Editing a minibinder against Bacillota ferritin

The target is ferritin from Bacillota: MISKQLAEALNTQMNFEFDSANLYLSMSAFAEGKNYPGAAHWFRKQVHEEQEHAMKMYKYLVSVGEKVTIKGMPDPETEFAGYVDLFKKALEHERIVTSRINNLIEIAQANKDFAANSFLQWFVDEQIEEEENLNNILDRLALTDNSAISIVMMDDRLASR

The starting minibinder: VKFEDYKKDAAMLAFFLERQFPDDPRMQRAVRRMFSLSRKAKHGKMSDAKYLKEIRKVLRFVAANYRDKMSPEARSKLDMLLSLQ

Modelled complex:
């Protein structure tokens, strides 16, 4: 039986995944406005993935007999310093998500909730991949001192996601 | 030529080759190797001497198989990188 503490934390995290989707949609809108169609597409794909993460937590809460509460979202950040800043801010956000997932693991372990611990391992692995993808984009651009030419070529690459 | 300029030029060549040969599995593996070497060198996981040795192996493969197929700009960078010691 899931603890009240963990059930509340999972419900909060489910809503935070929707906040993440909203942030990535804001980043996509910024990229469209700056004529970065590849980044815009890439972040729209990320919106869908974050919604799937939220639904994964939704379904888990239902499966363990918990009522799910949907809450409102705060306004996301809407202004960014440029192309590289989009991915820096996305990486910062994913690091926050990683920290929150680690906290859920700690709560599950403290309550000896082995089912929840097993469920959360998927998110642990997902966060490794999320941070790795963003680090790879940033590292490749940094190799050329974030040159305008490399940004154009990266944007072409991201359009095919 | 400064070593930092060499690494920057090698990374730029990797970007050009990735874009020019998007559906070529051998080139895409070569490009991934070039970026991997550059990242290791940047993060201190590979000495500059080892980076130069390994990147030149990839550049020789690219030259042997793609030099006549790539854009003049990419070819000029490839030739310059191979000529430096």
């Amino acid at each position: 039986m899931i603890s009240k503490q963990l059930a509340e934390a999972l419900n909060t995290q489910m809503n935070f995944e929707f906040d993440s989707a909203n942030l990535y949609l804001s980043m996509s809108a910024f990229a469209e406005g700056k004529n970065y169609p590849g980044a815009a597409h890439w972040f729209r794909k990320q919106v869908h993935e974050e919604q799937e993460h939220a639904m994964k937590m939704y379904k888990y809460l239902v499966s363990v007999g918990e009522k799910v509460t949907i809450k409102g979202m705060p306004d996301p950040e809407t202004e960014f310093a440029g192309y590289v800043d989009l991915f820096k801010k996305a990486l910062e956000h994913e690091r926050i998500v990683t920290s929150r997932i680690n906290n859920l693991i700690e709560i599950a372990q403290a309550n000896k909730d082995f089912a929840a611990n097993s469920f959360l391992q998927w998110f642990v692995d997902e966060q490794i991949e999320e941070e790795e993808n963003l680090n790879n984009i940033l590292d490749r651009l940094a190799l050329t001192d974030n040159s305008a030419i490399s940004i154009v070529m990266m944007d072409d690459r991201l359009a095919s996601r | 030529v400064k070593f930092e300029d060499y690494k920057k030029d090698a990374a730029m060549l990797a970007f050009f080759l990735e874009r020019q040969f998007p559906d070529d599995p051998r080139m895409q593996r070569a490009v991934r190797r070039m970026f991997s070497l550059s990242r290791k060198a940047k993060h201190g996981k590979m000495s500059d001497a080892k980076y130069l040795k390994e990147i030149r192996k990839v550049l020789r493969f690219v030259a042997a198989n793609y030099r006549d197929k790539m854009s003049p700009e990419a070819r000029s960078k490839l030739d310059m990188l191979l000529s430096l010691q």

Nothing here was measured; the structures and the effects on binding are all computed predictions.

1. The first variant is E18→D, in the binder's first helix, where the glutamate forms salt bridges with target R140 and R157. With this edit, the predicted verdict for binding is improvement. D18 gives up R140 but still rests against R157 and pairs with its charge. Binder Q28 gains a hydrogen bond to that same arginine, while binder F15 and R19 settle against target L141 and D156, respectively. The shorter acid may let its neighbors fit more closely. D18 goes into the working design.

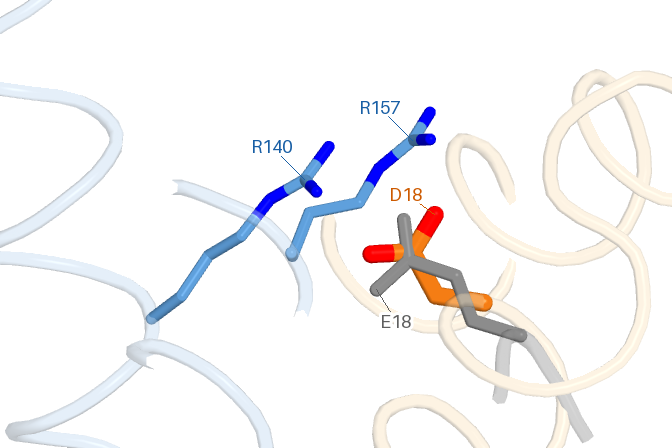
E18→D beside target R140 and R157, with the old side chain gray, the new one orange and target residues blue. Here and below, any dashes link polar atoms that lie close in one sampled model; the description keeps to bonds found in a majority of the models.

2. F35→M replaces a ring in the second helix that lies against target R140 and L143. When it is introduced, the modelled complex is much weaker. The binder can no longer be placed reliably, so there are no new contacts to read. A flexible methionine probably cannot supply the broad, rigid surface of the ring. F35 stays.

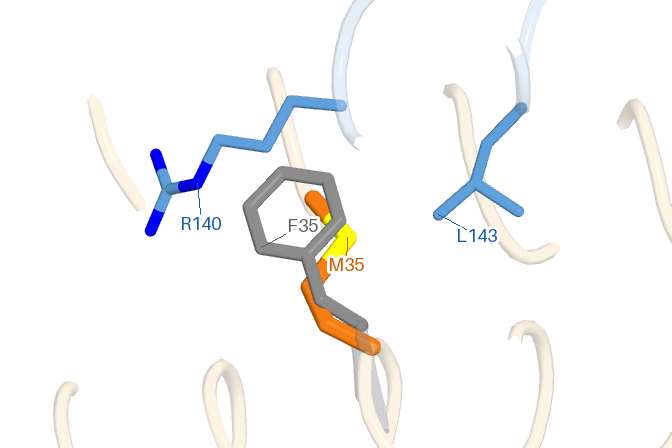
F35→M with target R140 and L143.

3. R19→H changes a first-helix arginine that touches target M153 and D156 and forms a salt bridge with the latter. The predicted outcome is a more stable complex. Histidine reaches both residues too, with a hydrogen bond to D156 replacing the salt bridge. A compact polar ring seems to suit this spot, perhaps because it has less flexibility to lose on binding. H19 is carried forward.

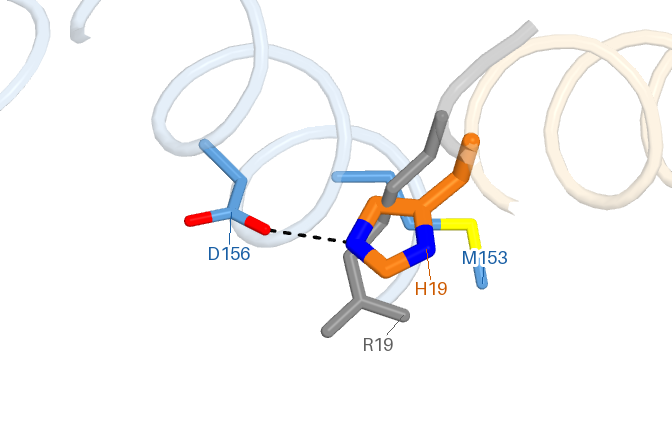
R19→H with target M153 and D156.

4. D18→N/R39→E alters the aspartate paired with target R157 and a second-helix arginine resting on target D139. The change is predicted to hurt binding badly, and no dependable bound arrangement emerges. Charge is a plausible cause: asparagine cannot make the salt bridge, and glutamate puts an acid next to an acid. Either edit or both could be responsible, and neither is kept.

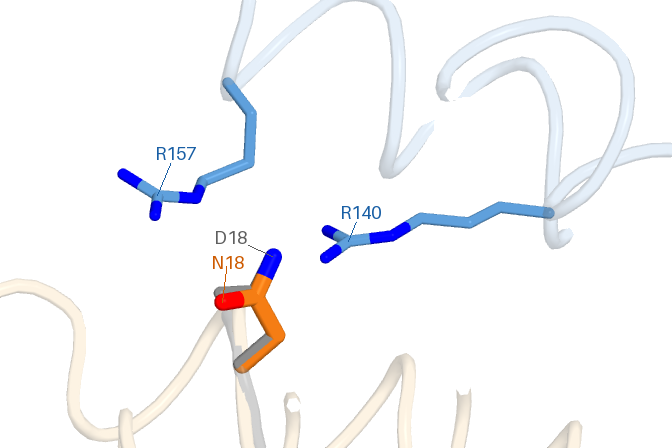
D18→N, laid onto the earlier design's pose, with target R140 and R157.

5. Next comes M12→S/D18→Q/H19→F/R39→N. Binder M12 lies against target T144, I149 and S150, while the other positions meet target R157, M153 with D156, and D139, in that order. If these edits go in, the expected verdict is severe impairment. The binder's placement is too uncertain to inspect. Losing methionine's nonpolar bulk along with a salt bridge and a hydrogen bond could explain it, but the effects cannot be separated. The working design stands.

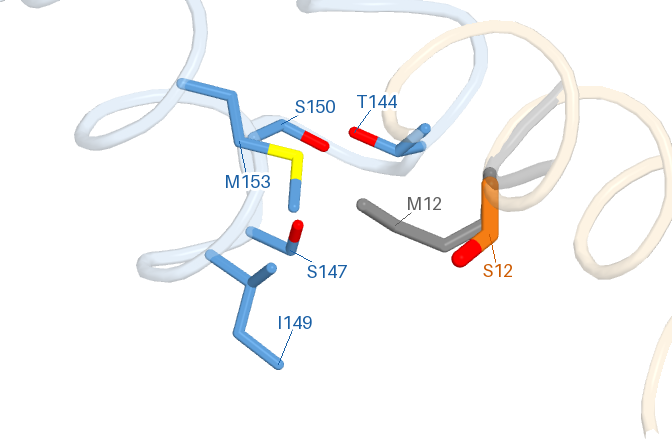
M12→S, overlaid on the earlier design's pose, with target T144, S147, I149, S150 and M153.

6. R32→E/D48→E reverses the charge of a second-helix residue that only grazes target R140, and lengthens a third-helix acid with no steady target contact. With both introduced, the computed complex is tighter. E32 forms a salt bridge with target R140, and binder R39 regains its bridge to target D139, while E48 has no partner on ferritin. Turning a like-charge encounter into an attraction is the likeliest reason, although E32 is not tested alone. Both edits are kept.

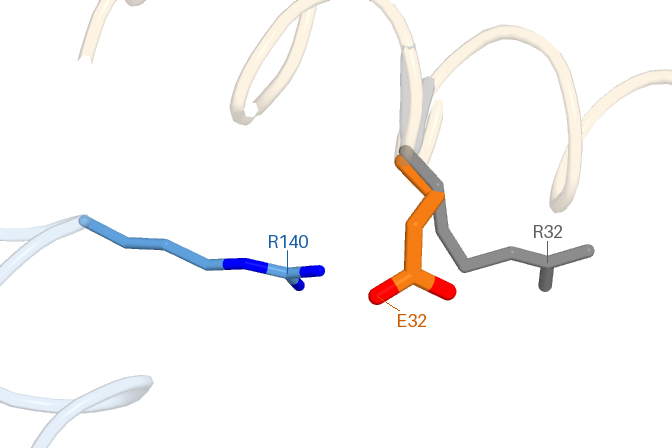
R32→E with target R140.

7. A11→N/F16→I/D18→Q/F35→Y changes residues that touch target L143, M153, R157 and R140, respectively. The predicted outcome is a strongly destabilized complex, with no trustworthy docking position. Asparagine may be too large and polar beside the leucine, glutamine removes a charge, and the other edits reshape nonpolar contacts. Any of these could matter, and the whole set is dropped.

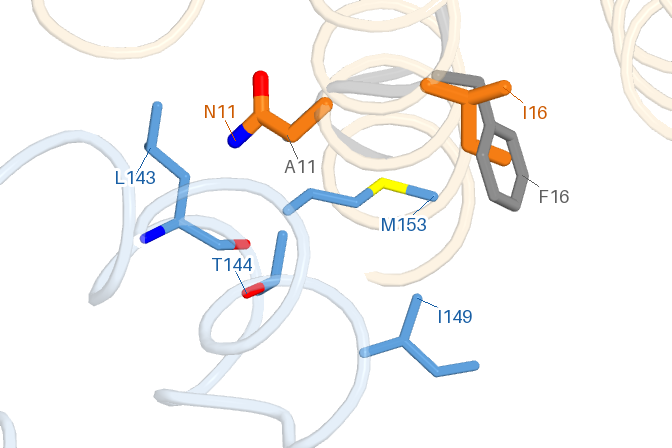
A11→N and F16→I, laid onto the earlier design's pose, with target L143, T144, I149 and M153.

8. F15→I edits a first-helix ring nestled among target R140, L141, T144, S150, M153 and M154. The change greatly hurts predicted binding. Isoleucine reaches only T144 and M153. Being hydrophobic is apparently not enough here: a shorter, branched side chain leaves much of the ring's space unfilled. The working design keeps F15.

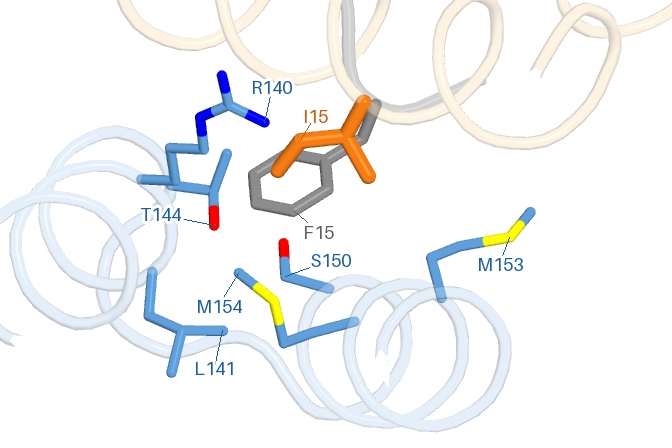
F15→I among target R140, L141, T144, S150, M153 and M154.

9. D23→S removes a charge from a binder loop that makes no lasting contact with ferritin. The computed verdict is essentially no change in binding. Serine does not engage the target either, which probably explains the indifference. The edit is not adopted from this variant.

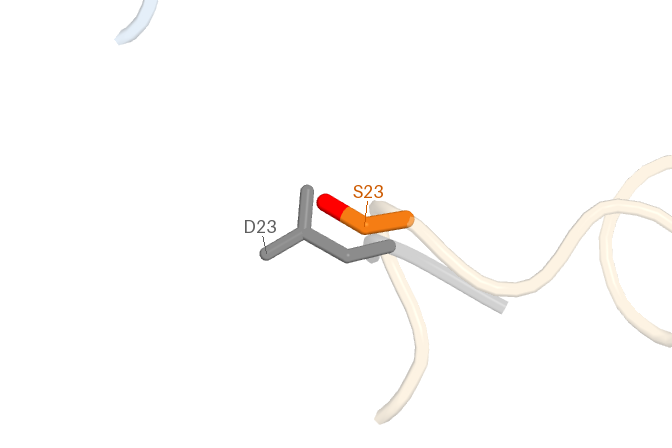
D23→S, with no target residue close enough to draw.

10. A41→T/K57→P changes positions in the second and third helices, neither in steady contact with the target. When the pair is introduced, the modelled complex is weaker. The new residues also stay off ferritin, but target L143 gains contact with binder F35 and loses it with binder K42. Threonine and especially proline tend to be unfavorable in helices, so a shift in the scaffold is possible, though the contacts do not settle the cause. The variant is set aside.

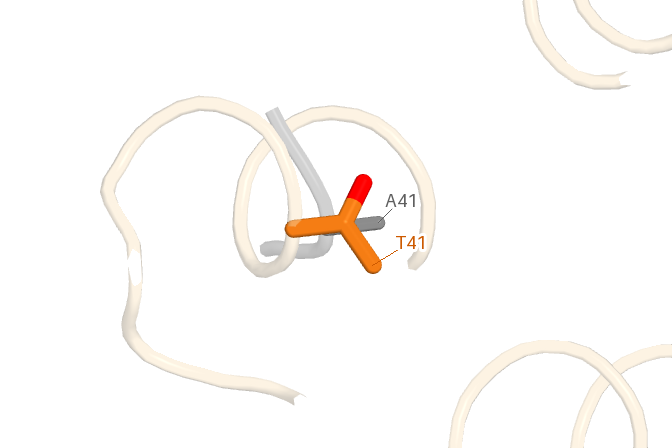
A41→T, with no target residue near enough to show.

11. F16→M/K42→F replaces a first-helix ring lying on target M153 and a second-helix lysine lying on target L143. The expected outcome is a less stable complex. Each new side chain touches the same target residue as the old one, so the contacts offer no clear explanation, and neither edit can be singled out. The working design is unchanged.

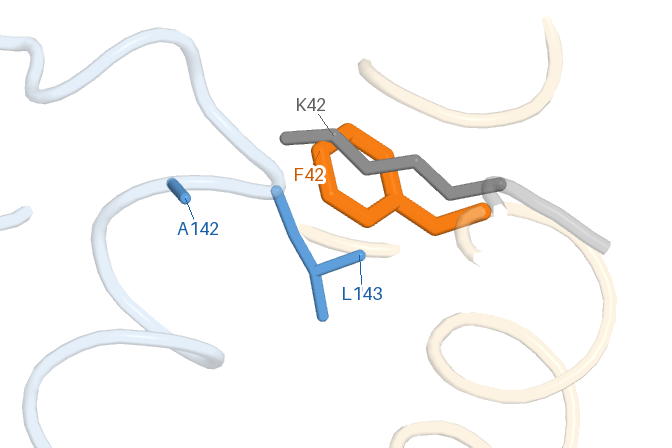
K42→F with target A142 and L143.

12. A10→V/K42→F again replaces the lysine on target L143, now along with a first-helix alanine that has no regular target contact. This change is predicted to help binding. F42 covers target A142 as well as L143, while V10 stays off the interface. Binder R39 now touches target N136, and binder H43 rests on target D139 and hydrogen-bonds to it. In exchange, binder F15 and D18 lose their close packing with target L141 and R157. The second helix may be seating better, but since F42 also appears in variant 11, the gain seems to depend on its context. Both edits join the working design.

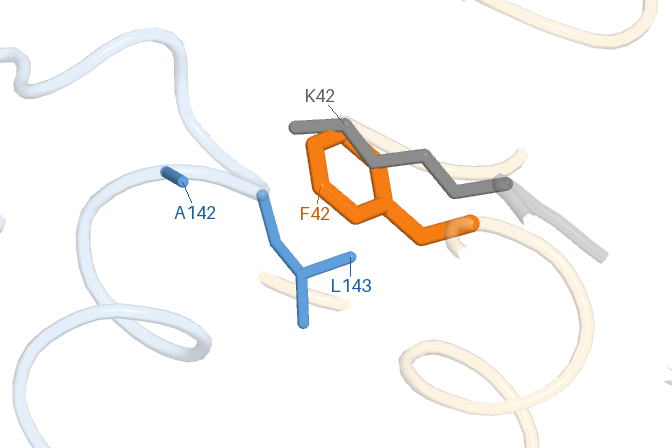
K42→F in this variant, beside target A142 and L143.

13. F16→M now comes alone, replacing the ring on target M153. If it is introduced, the predicted verdict is no real change. Methionine keeps that contact, suggesting that either nonpolar side chain can serve in this background. That also cautions against blaming M16 alone for variant 11. F16 is retained.

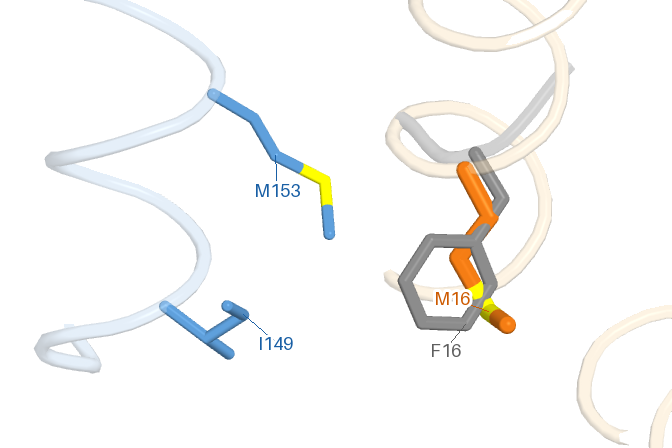
F16→M with target I149 and M153.

14. D5→E lengthens a first-helix acid that has no consistent partner on ferritin. With it, the modelled complex is about as tight as before. Glutamate keeps the charge and finds no partner either, so little is likely to differ at the interface. D5 stays.

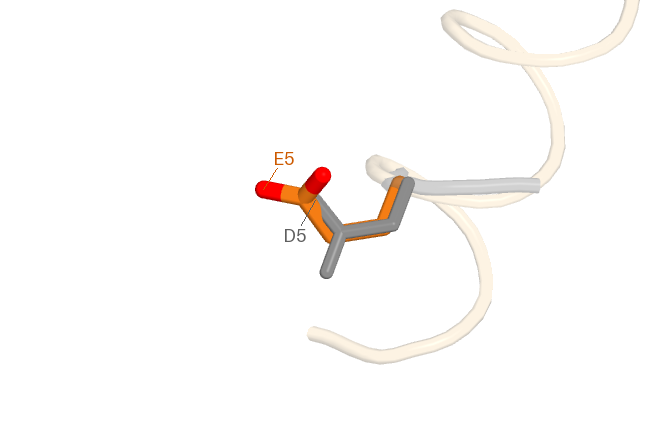
D5→E, with no target residue within drawing range.

15. K50→A trims a third-helix lysine that does not steadily touch the target. The computed outcome is a complex of much the same stability. Alanine makes no contact either. Binder R39 and H43 lose their packing against target N136 and D139, apparently at little cost. The working design keeps K50.

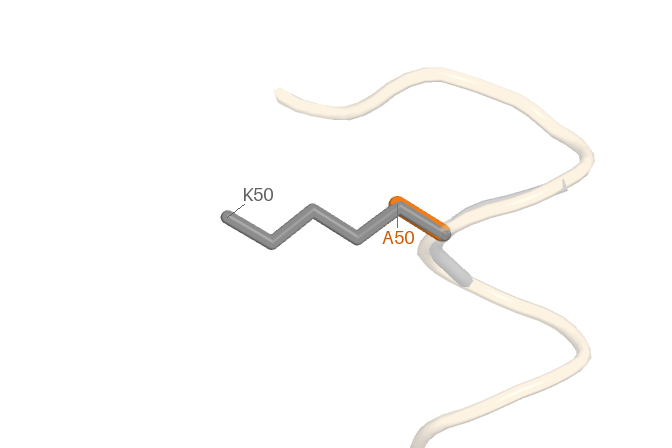
K50→A, with no target residue close enough to appear.

16. V1→M/D23→S/K40→A/K57→P edits two loop positions and one each in the second and third helices, all without lasting target contacts. The change helps predicted binding. None of the new residues engages ferritin, so contacts do not explain the gain. S23 is neutral alone in variant 9 and P57 belongs to the unfavorable pair in variant 10, so an indirect effect that depends on the surrounding sequence is possible. The edits are kept as a set.

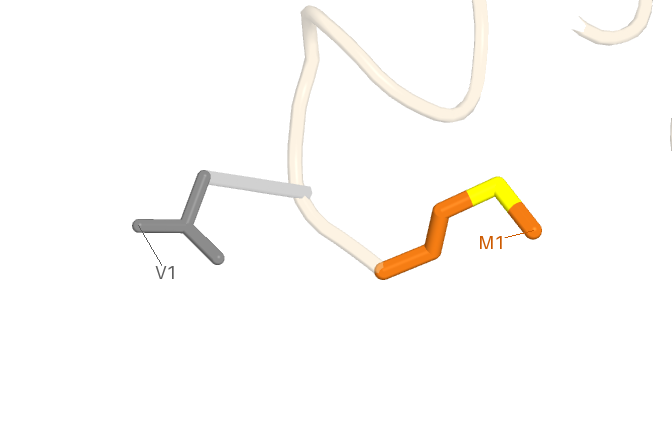
V1→M, with the old binder laid onto the new pose and no target residue close enough to draw.

The best design overall is variant 16, which is predicted to bind far better than the start and has a confidently modelled interface. It carries V1→M/A10→V/E18→D/R19→H/D23→S/R32→E/K40→A/K42→F/D48→E/K57→P.

Its sequence: MKFEDYKKDVAMLAFFLDHQFPSDPRMQRAVERMFSLSRAAFHGKMSEAKYLKEIRPVLRFVAANYRDKMSPEARSKLDMLLSLQ

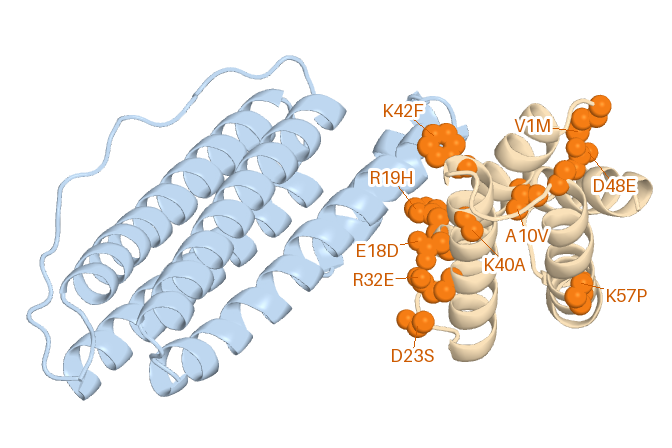
The whole final complex, with the target pale blue, the binder pale orange and side chains that differ from the start as orange spheres.

Against this ferritin, the predictions favor a nonpolar center supplied by the binder's first two helices. The clearest preferences are phenylalanine at 15, against target R140, T144, S150, M153 and M154, and at 35, along target R140. Binder M12 covers target T144 and I149, while position 16 accepts phenylalanine or methionine on target M153. The binder's small A11 and S38 sit against target L143, and its F42, favored together with V10, extends that patch to target A142.

Around this center, the predictions favor complementary polar groups: a short acid at binder 18 for target R157, histidine at 19 beside target M153 and D156, and probably an acid at 32 for target R140. In the final model, binder R39 also pairs with target E132 and D139, binder K8 pairs with target D145, and binder Q28 and H43 hydrogen-bond to target R157 and D139, respectively, though none of these is tested alone.

The edits to avoid are those that trade the ring at binder 15 or 35 for a smaller nonaromatic side chain. Combinations that neutralize D18 while changing other interface residues also fare very poorly in the predictions. Away from the interface, single edits make little predicted difference while combinations go either way, so each combination needs judging as a whole.